Student: A loop arginine, flanked by aromatic side chains, marks this site on a bacterial CoA-binding protein.

The target sequence is: MKMNPEAYGKIAVIGVSGDASKYGHRIFRELLNAGYPVNGVNPKGGFVLGRHIYKNLEDLEPRPDLVITVIPPEATEKIVEQCNKLGIKTIWMQPGSESPKAEKKALEYGIRAVTACFMVKEGLW

The starting nanobody is: EVQLVESGGGLVQAGGSLRLSCVASGIDVSKYEMAWYRQPPGNERDWVATIYRGTTYYADSVKGRFTVSRDNAKNTLYLQMNSLEPEDTATYYCWDDYSEIWGQGTLVTVSS

Modelled complex:
């Protein structure tokens, strides 16, 4: 069955590192391999799997339509604030990245917050 | 509307050189992440080289032999390919991160 990788628009994965054993790296790799239009974000920057890793979410152009967090819950709270500022309306919090405080803020801002594994939902795992 | 047009492919003997061009319209090649990919016959598309602002990156298989560059005045991305090997035979594609589109590709055939 062919997935429709463009169905979500442009995706930003927050928490992509060069360490291939890390969850964020694996997610980024699998999305790239499946043809999803995706960028990686990490405050440390870098270069992963042929792609530049952006230091800040606001550096992405065009603005992403979907943000996937693979970061600690307290950092997810900051990402929700950035999504509100940038007009991003959907955030997926991977297992280990979810925060009840972030979910509450997302609701207040009118941002759709999903607490689930995107990869399982898309049938990639 | 973004368009990317690759050219410069052809038949070359091993050890030879080619320069590929990717002429862009609808975007500024100096502003966005851009890349070259290649698809060997019967195989998946592989990453070759990336340029983002002043920084370039290369796949291990081409490092030291290939150079990515751009001419901002012509809005054109280049791939200089030296010391070509039969394993470099592929259709080469230009790609840009802003629009996520691919060019039509240009075929490079390296003979022994």

How do they meet?

Tutor: Every structure and binding outcome here is a computed prediction, not a measurement. That arginine, target R51, forms salt bridges with binder E33 in CDR1 and D97 in CDR3, and lies against binder W95. The binder's CDR2 covers the rings of target F47, H52 and Y54, while its CDR3 also reaches target K10, E61 and P62.

Student: Does Y32G hurt the binder's predicted binding?

Tutor: Yes, badly. Binder Y32 in CDR1 rests against target E61, and with glycine there is no reliable model of the complex. Glycine removes the ring and loosens the backbone, but that contact alone hardly explains so large a drop.

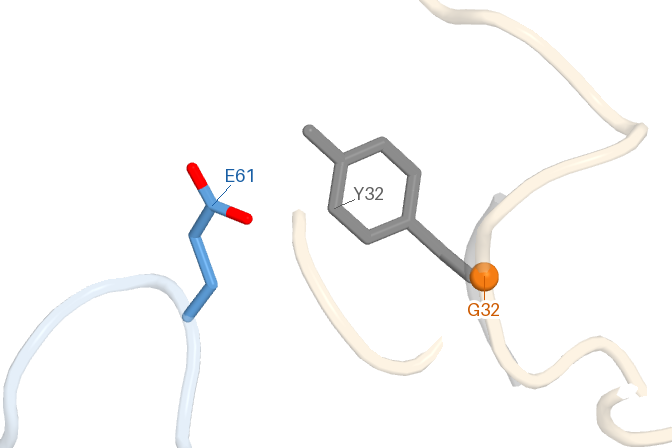
Y32G laid onto the earlier pose near target E61, with the old side chain gray, the new residue orange and the target blue. Only one of the repeated predictions is pictured each time, with dashes for its possible hydrogen bonds; only those that persist from model to model count as bonds in the text.

Student: Does Y32S with E100Q improve or worsen binding?

Tutor: It is predicted to worsen it. Serine removes the ring beside target E61, while glutamine neutralizes a CDR3 residue that pairs with target K10 and touches P37. The mutant's placement is uncertain, and either change could be responsible.

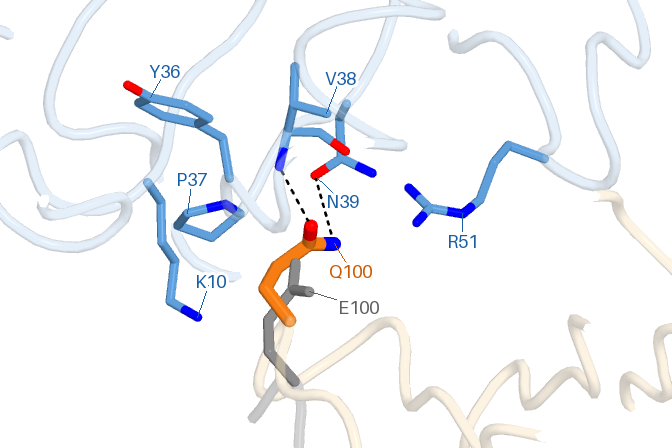
E100Q with target K10, P37, N39 and R51.

Student: Does Y32G with Y57I favor binding or disfavor it?

Tutor: Neither, it seems from the prediction. Binder G32 has no steady partner, while I57 in CDR2 keeps tyrosine's contact with target F47 and adds G50. Binder Y52 and T55 gain packing against F47, but framework W47 loses it, and binder E33 loses its hydrogen bond to target Y54. These shifts may offset one another. The starting design remains the parent sequence.

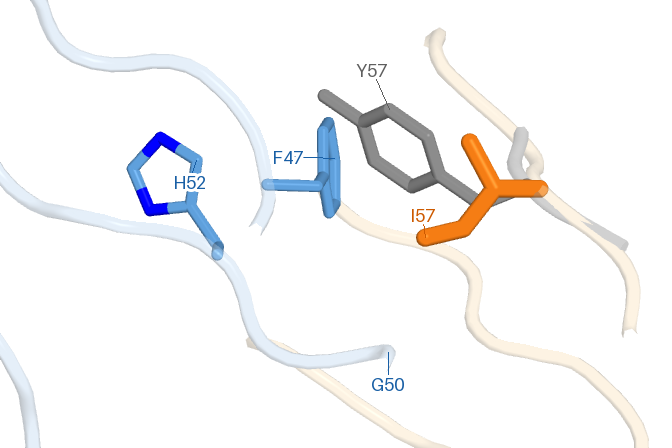
Y57I with target F47, G50 and H52.

Student: Will the target be bound less tightly after Y57M with Y98D?

Tutor: Yes, far less tightly, by prediction. Binder Y57 lies against target F47, and Y98 in CDR3 against target E61 and P62. Without both rings, no dependable pose emerges. Aspartate might repel E61, but its effect isn't isolated.

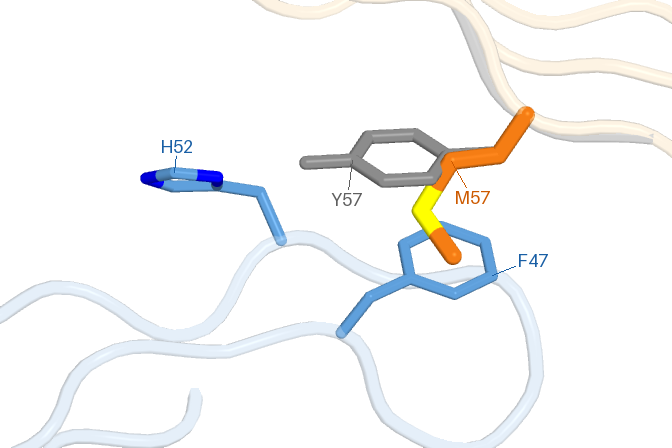
Y57M laid onto the earlier pose near target F47 and H52.

Student: What does G54D with D97N do to binding?

Tutor: It greatly enhances predicted binding, and both changes enter the parent sequence. Binder N97 replaces aspartate's salt bridges to target K10 and R51 with hydrogen bonds, keeping the backbone bond to K10 and the bonds to target N39 and Y54. An amide both donates and accepts, which may suit this mixed polar patch. Binder E33 also gains packing against R51. Binder position 54 in CDR2 has no steady contact before or after, but the credit cannot be divided.

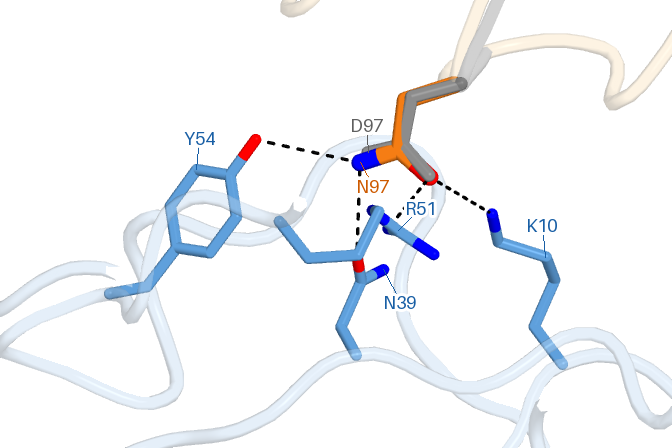
D97N with target K10, N39, R51 and Y54.

Student: Evaluate N97S with Y98N: better binder, worse, or equivalent?

Tutor: A far worse predicted binder, with no convincing pose. Serine may be too short for binder N97's bonds to target K10, N39, R51 and Y54, while asparagine lacks the ring covering target E61 and P62.

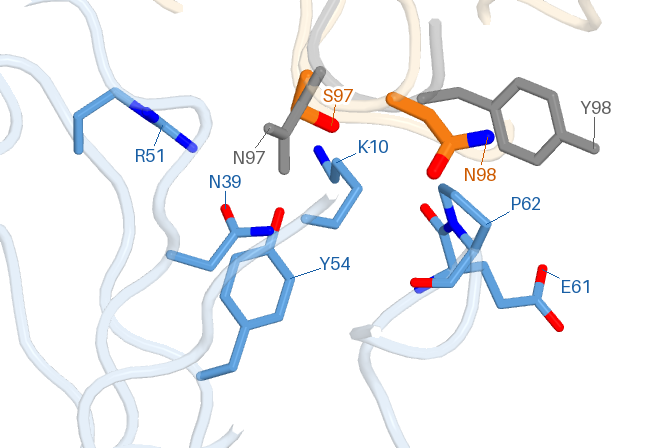
N97S and Y98N laid onto the earlier pose near target K10, N39, R51, Y54, E61 and P62.

Student: Does T50V with Y98R hurt binding?

Tutor: No, it is predicted to help, and both changes are kept. In CDR2, binder T50's hydrogen bond to the target G50 backbone gives way to valine packing against target F47, a plausible hydrophobic match. Binder R98 keeps target P62 but loses E61, and binder E33 loses its packing against target R51. Either change could supply the gain.

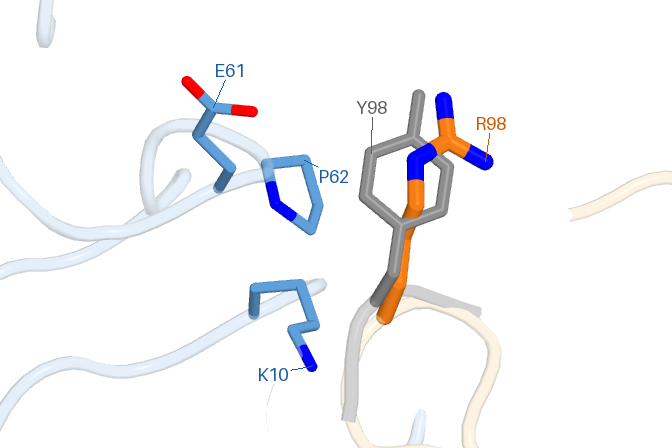
Y98R with target K10, E61 and P62.

Student: Does E33S with E100D improve or worsen binding?

Tutor: It worsens predicted binding sharply, leaving no trustworthy pose. Binder E33 pairs with target R51, packs against H52, and hydrogen-bonds to Y54 and the H52 backbone. Serine probably cannot span those partners. Aspartate at binder position 100 keeps the charge but has less reach toward target K10.

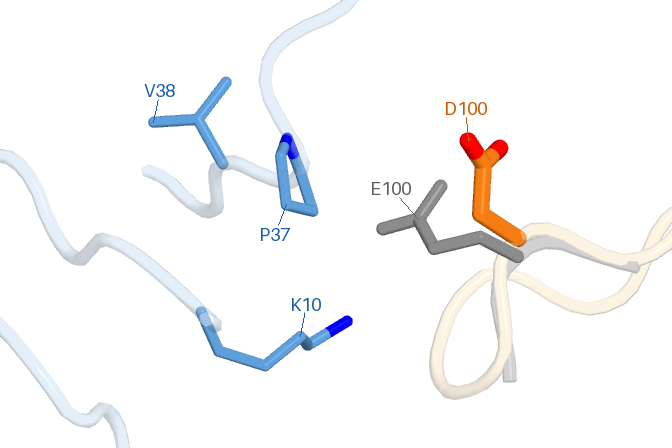
E100D laid onto the earlier pose near target K10, P37 and V38.

Student: Does R98E with E100P favor binding or disfavor it?

Tutor: The prediction strongly disfavors it and cannot place the binder reliably. Glutamate reverses the charge touching target P62, near acidic E61. Proline removes the salt bridge to target K10 and may distort CDR3.

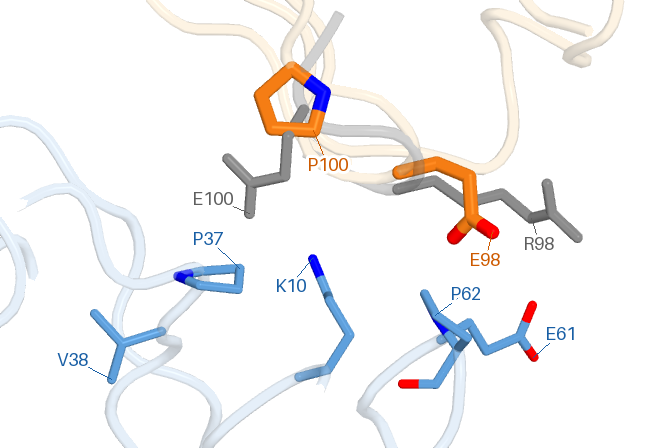
R98E and E100P laid onto the earlier pose near target K10, P37, E61 and P62.

Student: Will the target be bound less tightly after Y32R with Y57V?

Tutor: Yes, much weaker binding is expected, and the pose is unresolved. Arginine replaces the ring against target E61. In this parent sequence, binder Y57 both touches target F47 and hydrogen-bonds to H52, a bond valine's side chain cannot make. Either change may contribute.

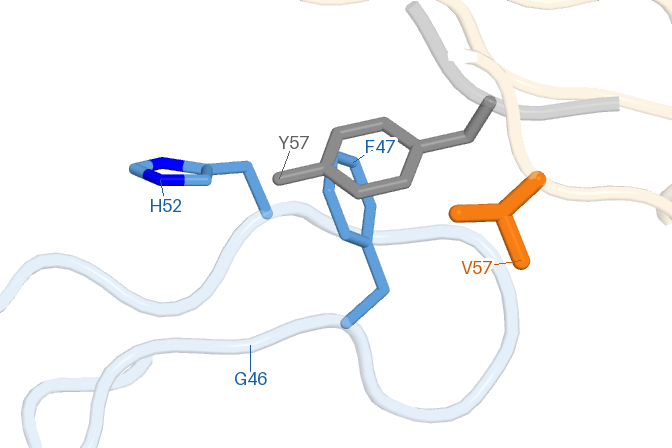
Y57V with target G46, F47 and H52.

Student: Explain what Y52I does to binding.

Tutor: It severely impairs modelled binding. Binder Y52 in CDR2 lies against target H52 and Y54, and isoleucine yields no credible complex. This lone change suggests that a branched aliphatic group is a poor substitute for tyrosine against those flat rings.

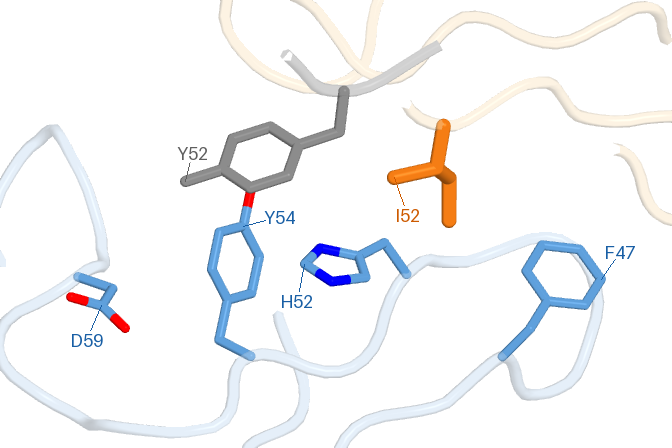
Y52I with target F47, H52, Y54 and D59.

Student: Is Y57W with R98Q better, worse, or equivalent?

Tutor: Far worse in the prediction. Binder W57 touches target F47 and H52 but loses tyrosine's hydrogen bond to H52. Binder Q98 still touches target P62, and binder Y52 gains a bond to the target D59 backbone. The lost bond or charge may matter, but the contacts don't explain the size of the drop.

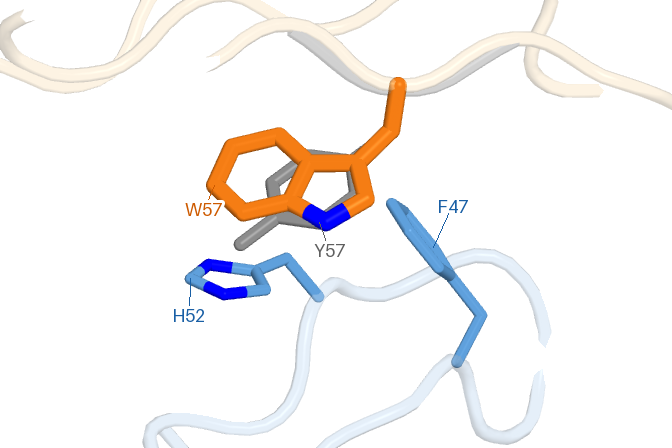
Y57W with target F47 and H52, the old binder laid onto the new pose.

Student: Does Y57F with N97K hurt binding?

Tutor: Yes, predicted binding falls steeply, with no settled pose. Phenylalanine lacks the hydroxyl for bonding to target H52. Lysine replaces a compact hydrogen-bonding amide with a long positive side chain beside target K10 and R51, which may repel it.

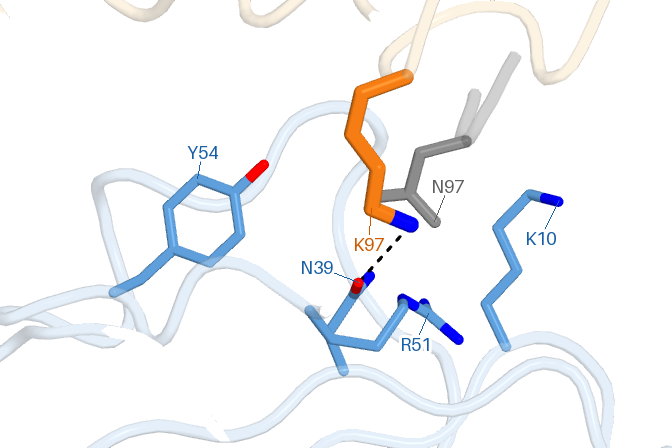
N97K with target K10, N39, R51 and Y54.

Student: Can you tell me whether Y32F with E33G improves or worsens binding?

Tutor: It greatly worsens computed binding, and the binder's position becomes uncertain. Phenylalanine keeps a ring for target E61, whereas glycine deletes the side chain engaging target R51, H52 and Y54. E33G is the likelier cause, though it isn't tested alone.

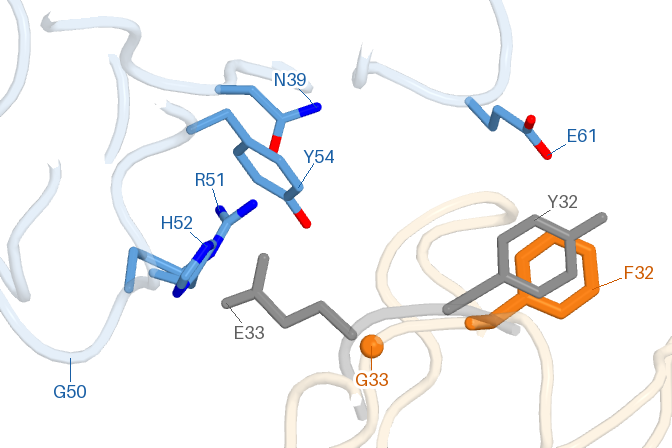
E33G and Y32F laid onto the earlier pose near target R51, H52, Y54 and E61.

Student: Does R98N favor binding or disfavor it?

Tutor: It disfavors it, according to the prediction. Both side chains touch target P62, and binder K31 gains packing against target E61, so the contacts offer no clear cause. Perhaps arginine's length or positive charge suits the surroundings of E61.

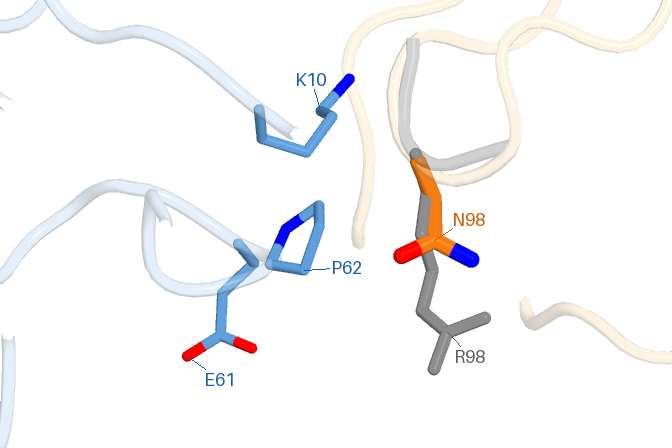
R98N with target K10, E61 and P62.

Student: Will the target be bound less tightly after Y32G in the current parent sequence?

Tutor: No, more tightly, the model predicts, and the change is kept. Binder position 32 gives up its contact with target E61, and binder R98 now packs there. Removing the ring may make room for arginine, which the starting design lacks. That could explain why the same change has opposite effects in the two sequences.

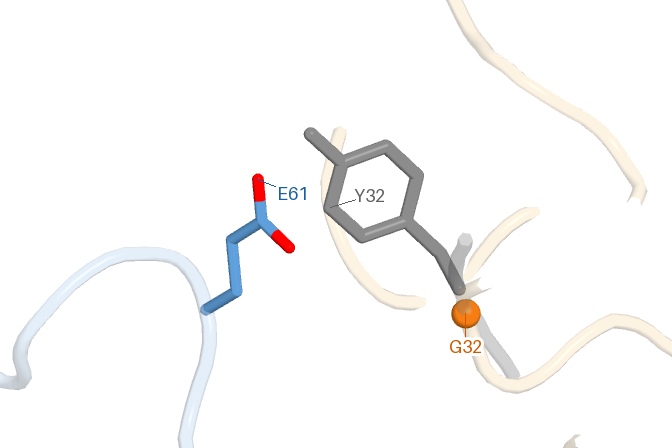
Y32G with target E61.

Student: What does Y57N do to binding?

Tutor: It impairs predicted binding. Asparagine still touches target F47 but loses the hydrogen bond to H52, perhaps for lack of reach. Nearby, binder W47 trades target F47 for L49, and binder T55 comes against F47.

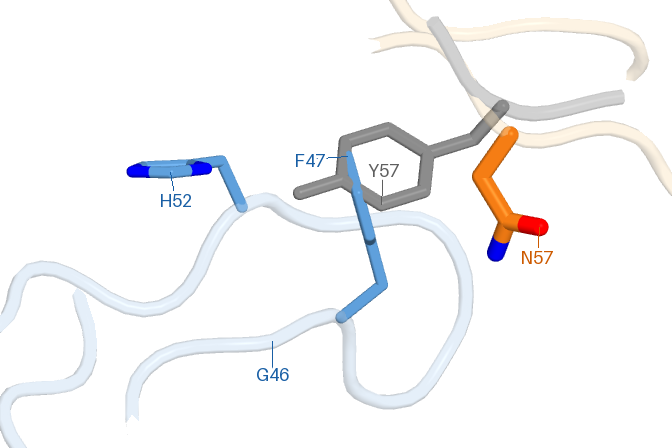
Y57N with target G46, F47 and H52.

Student: Evaluate Y52R with R98Y: better, worse, or equivalent?

Tutor: A much worse binder by prediction, without a reliable pose. A flexible, charged side chain replaces the ring against target H52 and Y54, while tyrosine replaces the arginine against target E61. Both could cost packing.

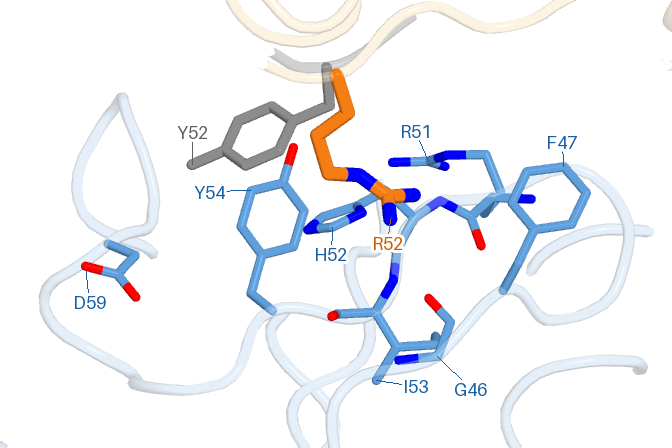
Y52R laid onto the earlier pose near target F47, H52, Y54 and D59.

Student: Does E33K with Y52F hurt binding?

Tutor: Yes, it is expected to hurt greatly, and no clear pose emerges. Lysine puts a positive charge where glutamate pairs with target R51, making repulsion plausible. Phenylalanine keeps a ring for target H52 and Y54, and the effect of its missing hydroxyl cannot be separated out.

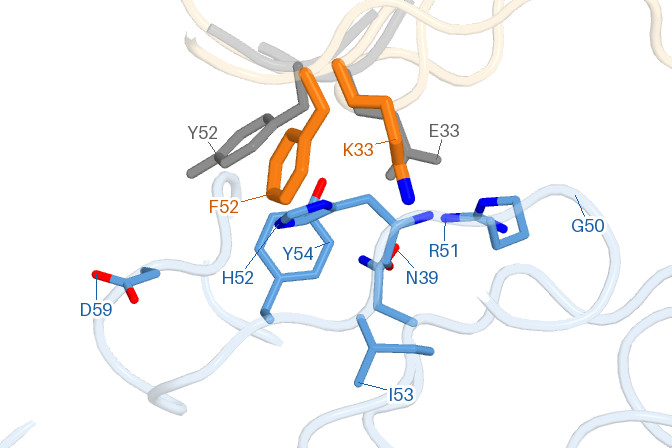
E33K and Y52F laid onto the earlier pose near target R51, H52 and Y54.

Student: Which design comes out best overall?

Tutor: The one carrying Y32G, T50V, G54D, D97N and Y98R. It is predicted to bind far better than the start, with a confidently modelled interface.

Its sequence is: EVQLVESGGGLVQAGGSLRLSCVASGIDVSKGEMAWYRQPPGNERDWVAVIYRDTTYYADSVKGRFTVSRDNAKNTLYLQMNSLEPEDTATYYCWDNRSEIWGQGTLVTVSS

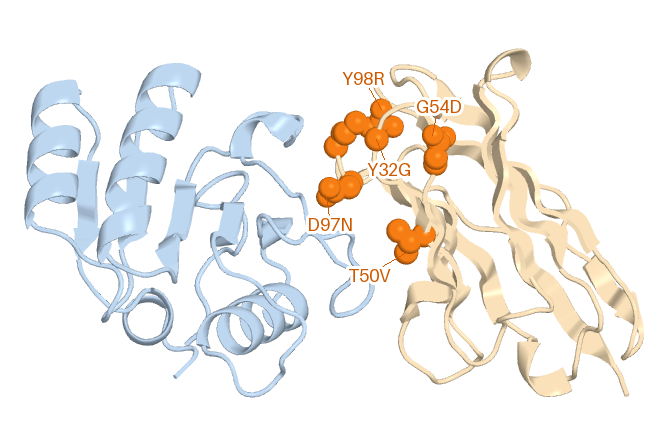
The final complex, with the target pale blue, the binder pale orange and the side chains that differ from the start as orange spheres.

Student: What does this target want from a binder?

Tutor: The predictions favor a polar network around target R51. Binder E33 supplies the salt bridge, W95 the packing, and N97 a neutral amide that also bonds to target K10, N39 and Y54, though its gain comes jointly with binder D54. Binder E100 provides a long acidic partner for K10.

Against the target's rings, they favor tyrosine at binder positions 52 and 57, with binder W47 and V50 adding hydrophobic cover on target F47. Near target E61, they favor binder R98 and, in that setting, glycine at position 32.

They disfavor isoleucine at binder position 52 and asparagine at 57 or 98. On the less direct evidence of paired changes, they also argue against shrinking binder E33 or N97, putting lysine at either position, or replacing E100.